Engineer: Which surface of the target, the vesicle-fusing ATPase from Jatropha curcas, does the binder cover? These are the starting sequences.

Target: MGPMLMSSYVDESKHSLRKLFDDATNDYKKYGDQSPLHMIIFDEIDSFTQGSGIVHQLFGMIDDVNACNNIFIIGTTSRMDLVDESLLRPGRLDLRIEIGIPNEKGRVNILKIHTQRMNHCGLLHSDVNLEQIASMTVGWTGAELASAVNSALSHAIVRADPNMLGQVNKKQIRVKQADFLHGVRVSIHDK

Binder: EEPEQVETIQDADEVVEVVSEFIPDLSDKDARRVLRVFRSLVRKADASDGDAVILIFIRRRRRR

Co-folded model of the target and the binder:
């Protein structure tokens, strides 16, 4: 199992990064083409700046592993505009996968993610049909779907306690399909 | 700041096909590891607010 994450702490990241690369190069030296794959993952790679020293260390290590073919480096970001351009040069992190606007299957999966806690807590009414909500939300982002789910929950809470007195038993709250339809409608108007 | 190879996915399952085009000699075990990692990254991105991009460095595959 290769390393999964890189810490955002500058000085600790330098030491950890060196060890990760050394482990991979030592495996390649020992096993050659039979070396296991080493995966190194940088979450929020845009948080690394050129002045931090970590970016320069990463460049050197990426450039140094030209002789090794057992290393797979992954960076993620939600702020592509903030990623240090030196990381994007050919031969470095130059393969780009964009997470696009989800299709209908993707939207069902996103809705399942955002309703998972409600489902585990018994808050979802049996009439909930997430496939219907996905079919109605063509072109929506995951964030917009999350907002609609939050609006549905708020709507269900208000139905259960319309005077906002805070006296509602949790077992009285059921988020129904109508609440999700309301959440979708509210999000459309806010656009 | 010039993307050389850009792929767009709309569903986490699509990531396997995209990654397979760049690492064609993966064992079944390594492919499952890669898929698990990318599905996790896609789920995190889908839950976040904003566009998400995965940047990859792949040295040439071990055998061709």
């Amino acid at each position: 199992m290769g390393p999964m994450l890189m810490s955002s702490y500058v000085d600790e990241s330098k030491h950890s990064l060196r060890k990760l690369f050394d482990d991979a190069t030592n495996d390649y030296k020992k096993y050659g083409d039979q070396s296991p794959l080493h995966m190194i993952i940088f979450d929020e790679i845009d948080s690394f700046t050129q002045g931090s020293g970590i970016v320069h260390q990463l460049f050197g290590m990426i450039d140094d592993v030209n002789a090794c073919n057992n290393i797979f480096i992954i960076g993620t970001t939600s702020r592509m505009d903030l990623v240090d351009e030196s990381l994007l040069r050919p031969g470095r992190l130059d393969l780009r996968i964009e997470i696009g606007i989800p299709n209908e299957k993707g939207r069902v999966n996103i809705l399942k993610i955002h309703t998972q806690r409600m489902n585990h807590c018994g808050l979802l009414h049996s009439d909930v049909n997430l496939e219907q909500i996905a079919s109605m939300t063509v072109g929506w982002t995951g964030a917009e779907l999350a907002s609609a789910v939050n609006s549905a929950l708020s709507h269900a809470i208000v139905r259960a306690d319309p005077n906002m007195l805070g006296q509602v038993n949790k077992k009285q709250i059921r988020v129904k399909q109508a609440d999700f339809l309301h959440g979708v409608r509210v999000s459309i108007h806010d656009k | 700041e010039e993307p050389e190879q850009v792929e767009t996915i709309q569903d986490a399952d699509e990531v396997v096909e995209v990654v397979s085009e760049f690492i064609p000699d993966l064992s079944d075990k390594d492919a499952r590891r890669v898929l698990r990692v990318f599905r996790s990254l896609v789920r995190k991105a889908d839950a976040s607010d904003g566009d998400a991009v995965i940047l990859i460095f792949i040295r040439r595959r071990r055998r061709r």

Analyst: It covers a largely hydrophobic stretch of sheet. The binder's second strand runs between the target strands carrying I73 to T77 and L95 to I99, and its first strand pairs with target R96 to G100. Its helices lie over target M39, F72, I74 and I97. All structures and outcomes here are model predictions, so experiments might disagree.

Engineer: Each trial mutates the incumbent, the best binder so far. What about I23S, where a loop isoleucine rests against target F72?

Analyst: It is predicted to be tolerated, with no real change, so the incumbent stays. Serine still reaches F72, suggesting that this contact needs little hydrophobic bulk.

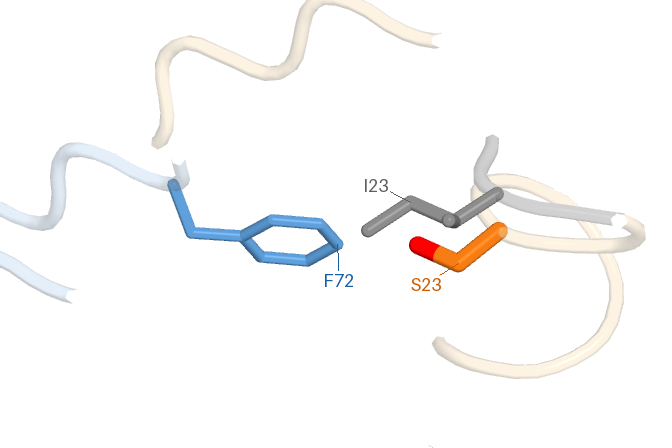
I23S beside target F72, with the old side chain in gray, the new one in orange and target residues in blue. Throughout, dashed lines are the polar contacts of just the one model drawn; the text follows the consensus of the predictions, so the two can differ.

Engineer: Next come E7N, E14L and I56L. E7 pairs its backbone with target R96 and E98, and E14 grazes target N103. I56 contacts target F72, L95 and I97, with backbone bonds to D94 and L95.

Analyst: The trial comes out behind in the prediction. The binder shifts, N7 loses the R96 bond, and L14 meets target I113. L56 takes over the target pocket that binder L55 normally fills. That suggests a slipped strand register, though no single mutation can be blamed.

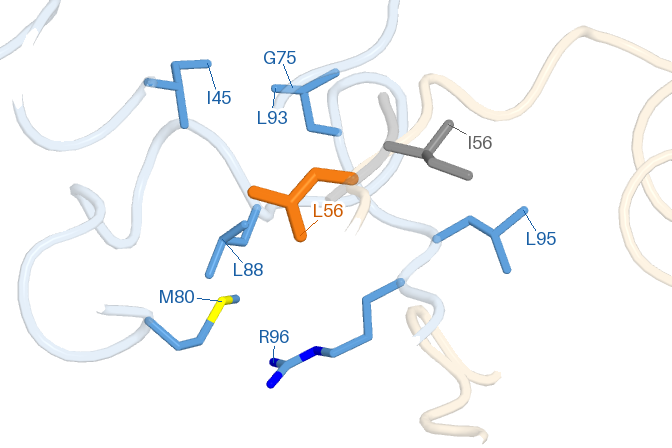
I56L near target G75, M80, L88 and L93, with the old binder overlaid on the new pose.

Engineer: And P3D, at a loop proline with no lasting hold on the target?

Analyst: The predicted effect is neutral. Aspartate finds no partner either, so this position probably contributes little.

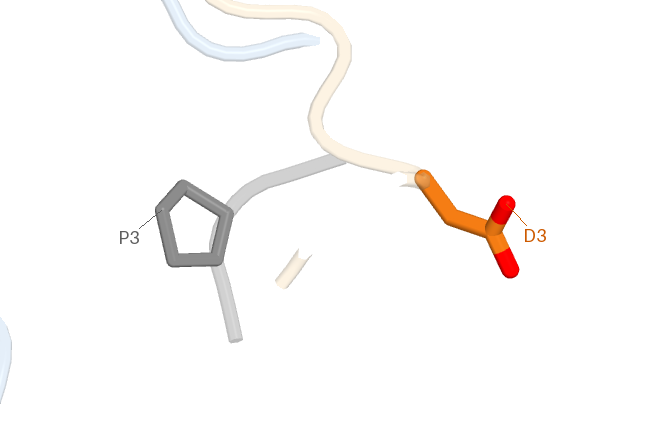
P3D with the old binder overlaid on the new pose and no target residue near enough to draw.

Engineer: What of F22Y, F38L and A47V? In the helices, F22 leans on target L95, F38 covers target F72 and I74, and A47 brushes target H114.

Analyst: Together they come out level in the prediction and are not kept. Y22 retains L95, V47 settles against H114, and L38 holds I74 but loses F72. Position 38 apparently need not be aromatic, at least in this combination.

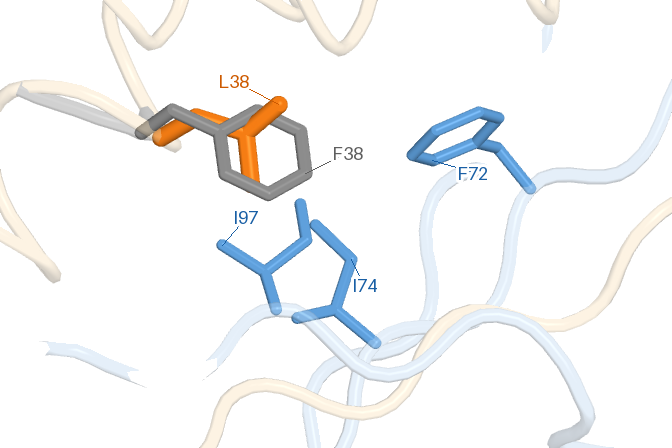
F38L with target F72, I74 and I97.

Engineer: Take D30I, L41W and R59W. D30 touches target L37 and L41 touches target T76, while R59 lies along target N66 to N69, bonding to the N66 backbone.

Analyst: That is a predicted loss. I30 keeps L37, and W41 spreads onto target D43, E44 and T77. W59 retains only N69 and a bond to the C68 backbone. Bulky rings may suit these polar surroundings poorly, but their effects cannot be separated.

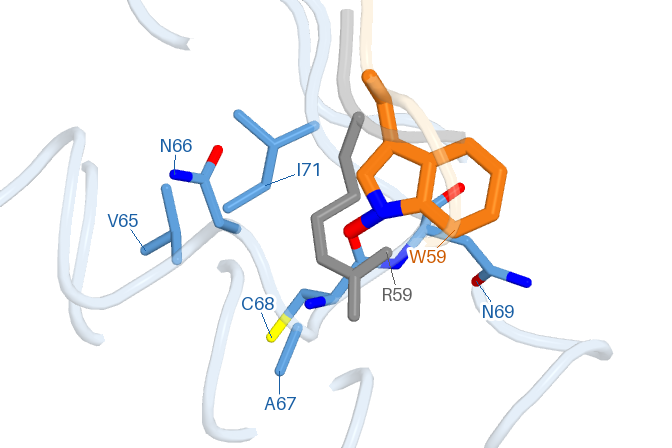
R59W beside the target segment V65 to N69.

Engineer: How about L26M, F38Y and F57L? L26 skims target L37, and F38 covers target F72 and I74. F57 sits among target I62, V65, I73 and G91 to L93, pairing its backbone with I73.

Analyst: The predicted effect is negative. The pose moves, M26 has no stable partner, Y38 turns to target I99, and L57 loses the I73 pairing. Binder A52 also loses its backbone bond to I99. Disrupted strand pairing is a plausible cause, though which mutation triggers it is unclear.

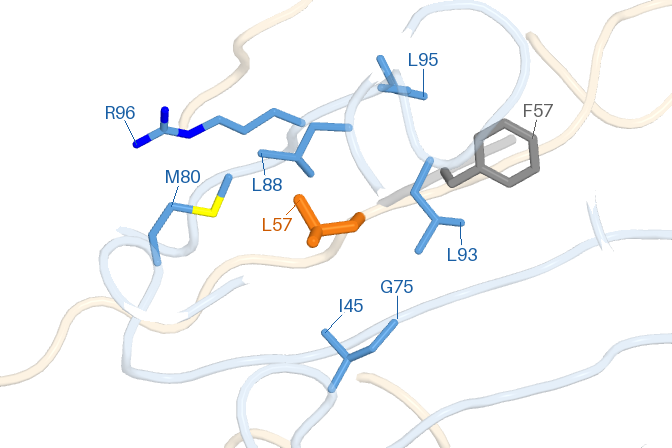
F57L near target G75, M80, L88 and L93, with the old binder overlaid on the new pose.

Engineer: Consider Q10F, V37F and D51Q. Q10 hydrogen-bonds to the backbone of target I101 and N103, V37 rests on target M39, and D51 just reaches target T77 and S78.

Analyst: The combination is predicted to be damaging. F10 lies along target G100 to N103 without those bonds, and binder I9 loses its bond to G100. F37 adds target I41 and I74, while Q51 stays peripheral. The extra packing may not repay the lost hydrogen bonds.

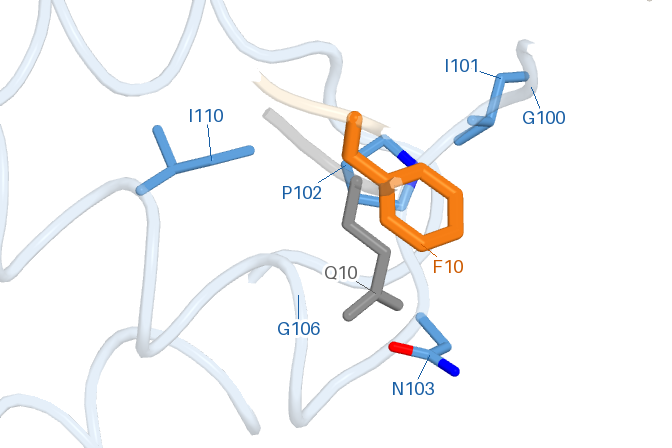
Q10F against target G100 to N103, with the old binder overlaid on the new pose.

Engineer: What does I56V do alone? The isoleucine contacts target F72, L95 and I97 from the second strand.

Analyst: It comes out ahead in the prediction and becomes the incumbent. Valine keeps the backbone bonds to target D94 and L95, but its side chain touches only L95, while binder L26 gains target F72. A smaller residue that still favors a strand may ease crowding.

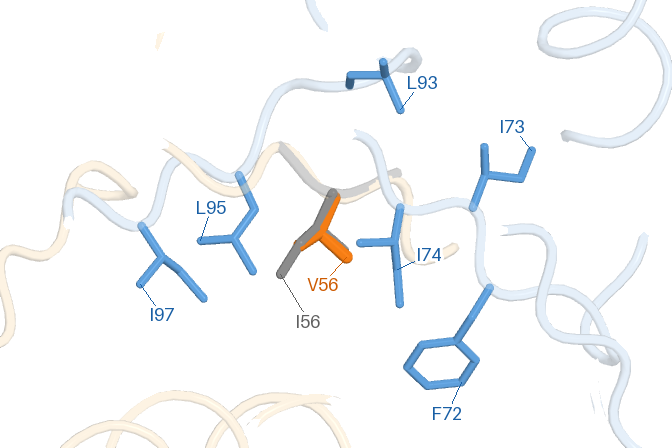
I56V among target F72, I74, L95 and I97.

Engineer: On that background, what about E7Y, I9V and R61W? E7 bonds to the backbone of target R96 and E98. I9 touches target I97 and I99 and pairs with E98 and G100. R61 has no regular partner.

Analyst: This is a large predicted gain, and all three carry forward. Y7 keeps its backbone bonds and adds packing against target L95, V9 preserves the isoleucine's contacts, and W61 stays unengaged. Binder V15 also gains target I97. Tyrosine covering a hydrophobic leucine is an attractive explanation, but no trial isolates it.

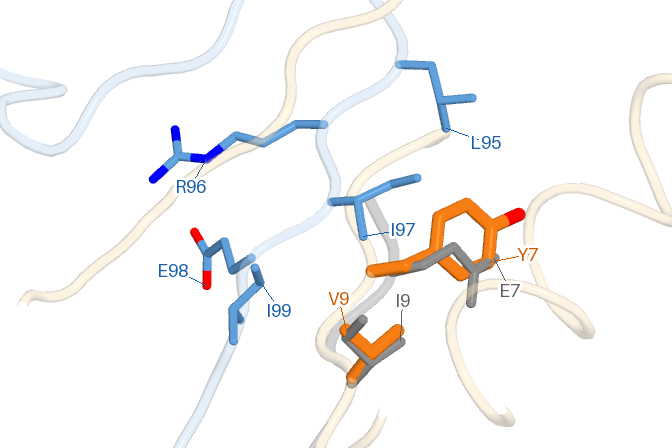
I9V and E7Y along target L95 to I99.

Engineer: Now Q10S, K44R and V56A. Q10 bonds to target I101 and N103, K44 forms a salt bridge with target D43, and V56 sits against target L95.

Analyst: There is no appreciable predicted change, and the incumbent stands. Serine preserves the hydrogen bonds, arginine the salt bridge, and alanine both the L95 contact and the strand pairing. Each seems able to do its predecessor's job.

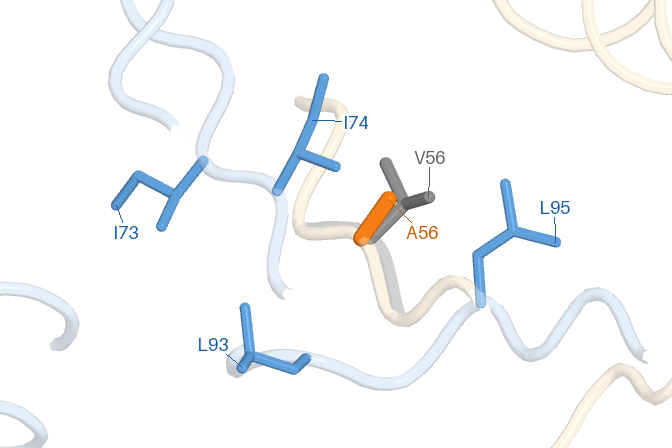
V56A with target I73, I74, L93 and L95.

Engineer: And F38I by itself? In the incumbent, that phenylalanine rests on target I74.

Analyst: It falls far behind in the prediction. Isoleucine touches target M39, F72 and I74, so local contacts do not explain the drop. Its branching next to the backbone may fit this helix poorly, a problem that leucine, tolerated earlier in combination, would avoid.

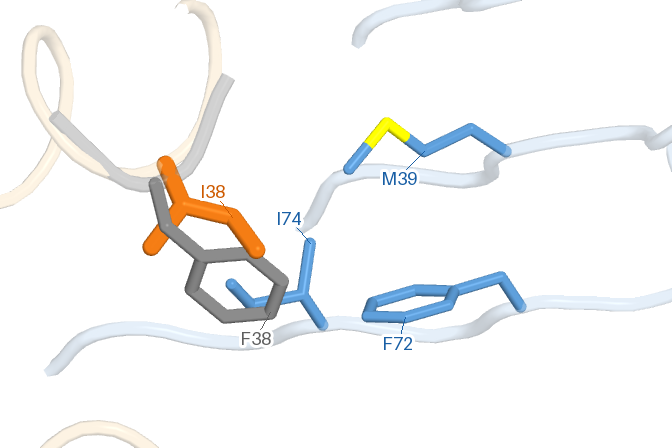
F38I facing target M39, F72 and I74.

Engineer: What happens with F22N, A45L and R60K? F22 touches target L95, A45 hardly reaches target I99, and R60 makes a salt bridge with target D94.

Analyst: The set brings a predicted loss. L45 gains packing with target T76 and I99, but N22 puts a polar amide against L95, and K60 drops the salt bridge. Either could cost something, as could crowding by L45.

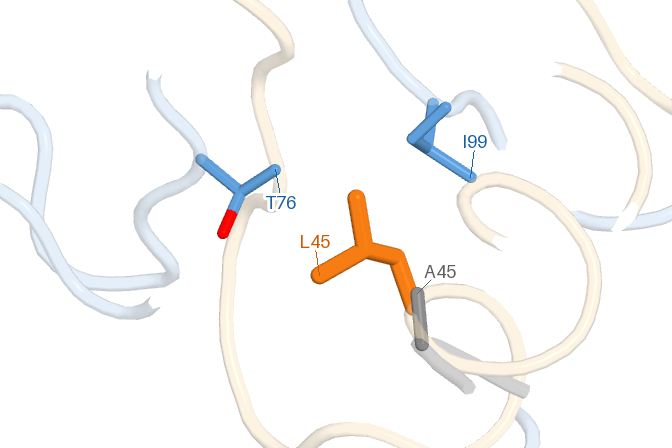
A45L next to target T76 and I99.

Engineer: How does D46F fare, replacing an aspartate that lies against target I110?

Analyst: It ties with the incumbent in the prediction and is not kept. The ring adds target I99 and P102, while binder R59 loses some contact with target C68 and N69. More hydrophobic coverage here seems to offer no net benefit.

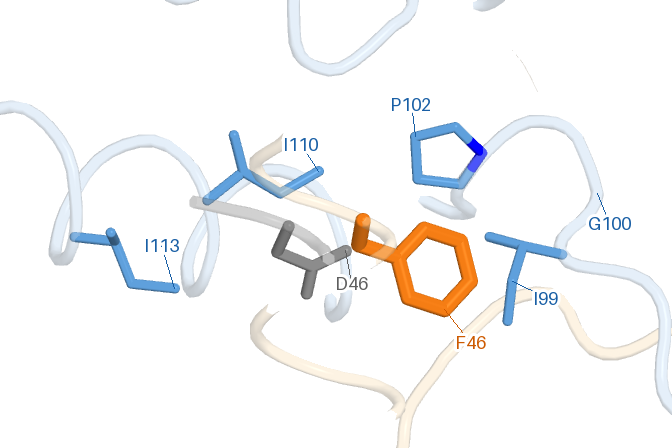
D46F among target I99, P102, I110 and I113.

Engineer: What about F57N? The ring currently contacts target I62, I73, G91 and R92.

Analyst: It is predicted to be tolerated, without advantage. Asparagine keeps the I73 backbone pairing and hydrogen-bonds to target N66 and the backbone of G91 and R92. Polar bonds apparently can replace ring packing while the strand stays in place.

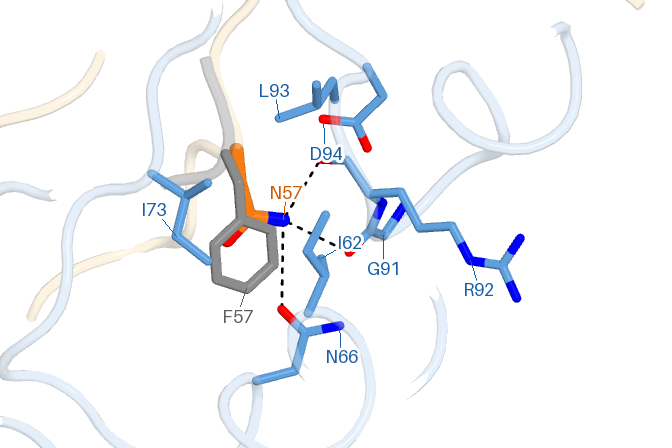
F57N near target N66, I73, G91 and R92.

Engineer: And K44I, at the lysine that pairs with target D43?

Analyst: The predicted effect is negligible. Isoleucine loses the salt bridge and finds no replacement, so that charge pair is probably dispensable.

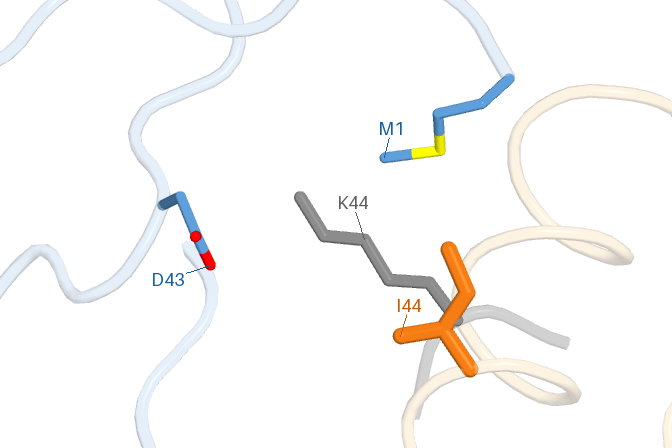
K44I with target M1 and D43.

Engineer: Take L55F. The leucine pairs with the backbone of target G75 and nestles among M80, V83, L88, L93 and R96.

Analyst: It is predicted to be severely damaging. The ring keeps most of those partners but trades V83 for target T77, and binder V56 loses its backbone bond to target D94. The pocket probably cannot take a rigid ring without disturbing the strand.

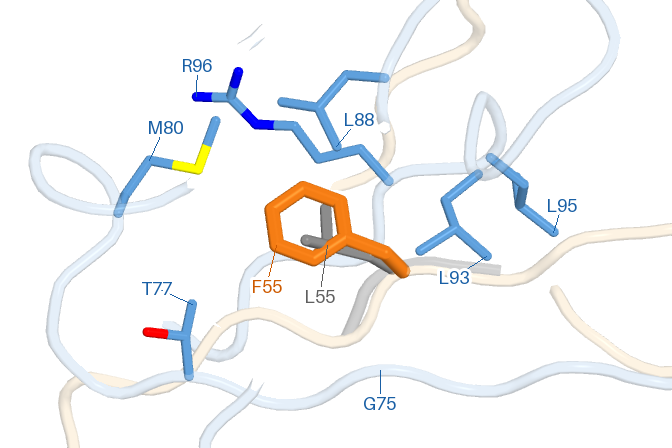
L55F surrounded by target T77, M80, L88, L93 and R96.

Engineer: What of Q5S, D46E and A52P? Q5 bonds to the backbone of target R96, D46 touches target I110, and A52 pairs with and leans on target I99.

Analyst: They come out even in the prediction, leaving the incumbent in place. S5 and P52 keep those contacts, and E46 adds a hydrogen bond to target N109. Proline has no backbone NH, so position 52 presumably pairs through its carbonyl.

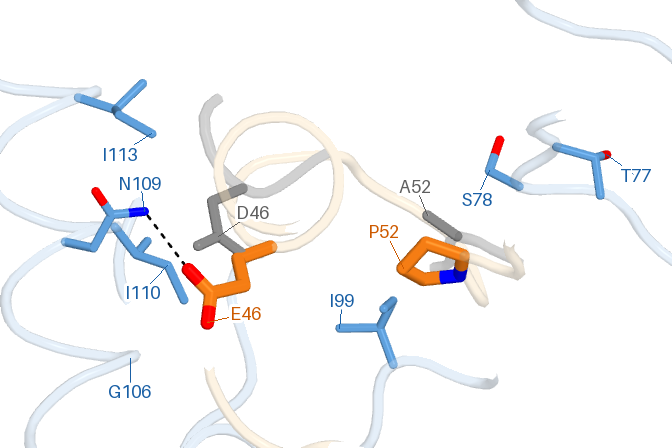
A52P and D46E with target T77, I99, N109 and I110.

Engineer: And F57W, at the phenylalanine beside target I62, I73, G91 and R92?

Analyst: The prediction shows neither gain nor loss. Tryptophan keeps the I73 pairing, extends to target V65, N66 and I71, and bonds to the G91 backbone. Binder R59 meanwhile loses target A67 and C68, which may offset the added contact.

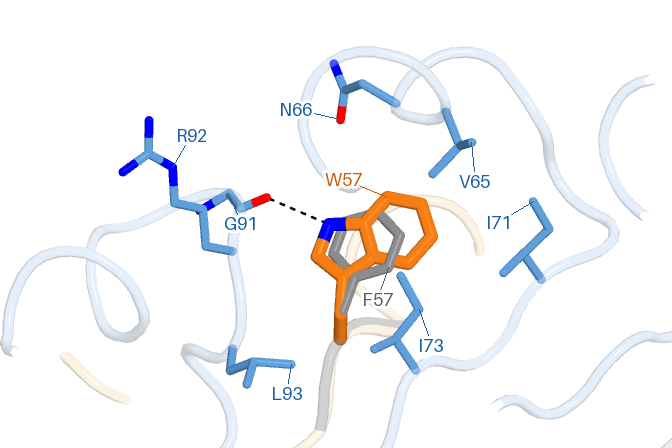
F57W near target V65, N66, I71, I73 and G91.

Engineer: Which design is best overall?

Analyst: The one carrying E7Y, I9V, I56V and R61W. It comes out far ahead of the start in the prediction, with a confidently modelled interface.

Final binder: EEPEQVYTVQDADEVVEVVSEFIPDLSDKDARRVLRVFRSLVRKADASDGDAVILVFIRRWRRR

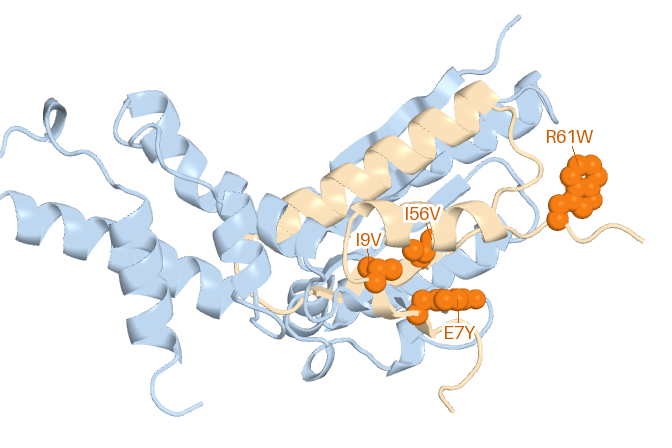
The final complex, with the target in pale blue, the binder in pale orange and the side chains that differ from the start as orange spheres.

Engineer: So what does this target want from a binder?

Analyst: The predictions favor strand pairing held in register: binder positions 52 to 57 between the target's strands, and 7 and 9 along target R96 to G100. They favor leucine at 55 for the pocket around target M80, L88 and L93, and a small residue such as valine at 56. Tyrosine at 7 and valine at 9 are favored as part of a set with W61.

Position 38 suits phenylalanine, or possibly leucine, over target I74. Position 10 appears to prefer a polar side chain that bonds to the target backbone. Position 57 accepts aromatic or polar residues while its backbone pairing holds, and 23, 44 and 46 are forgiving. The clearest things to avoid are phenylalanine at 55 and isoleucine at 38, followed by combinations that shift the strands. Extra contact alone is a poor guide to predicted binding.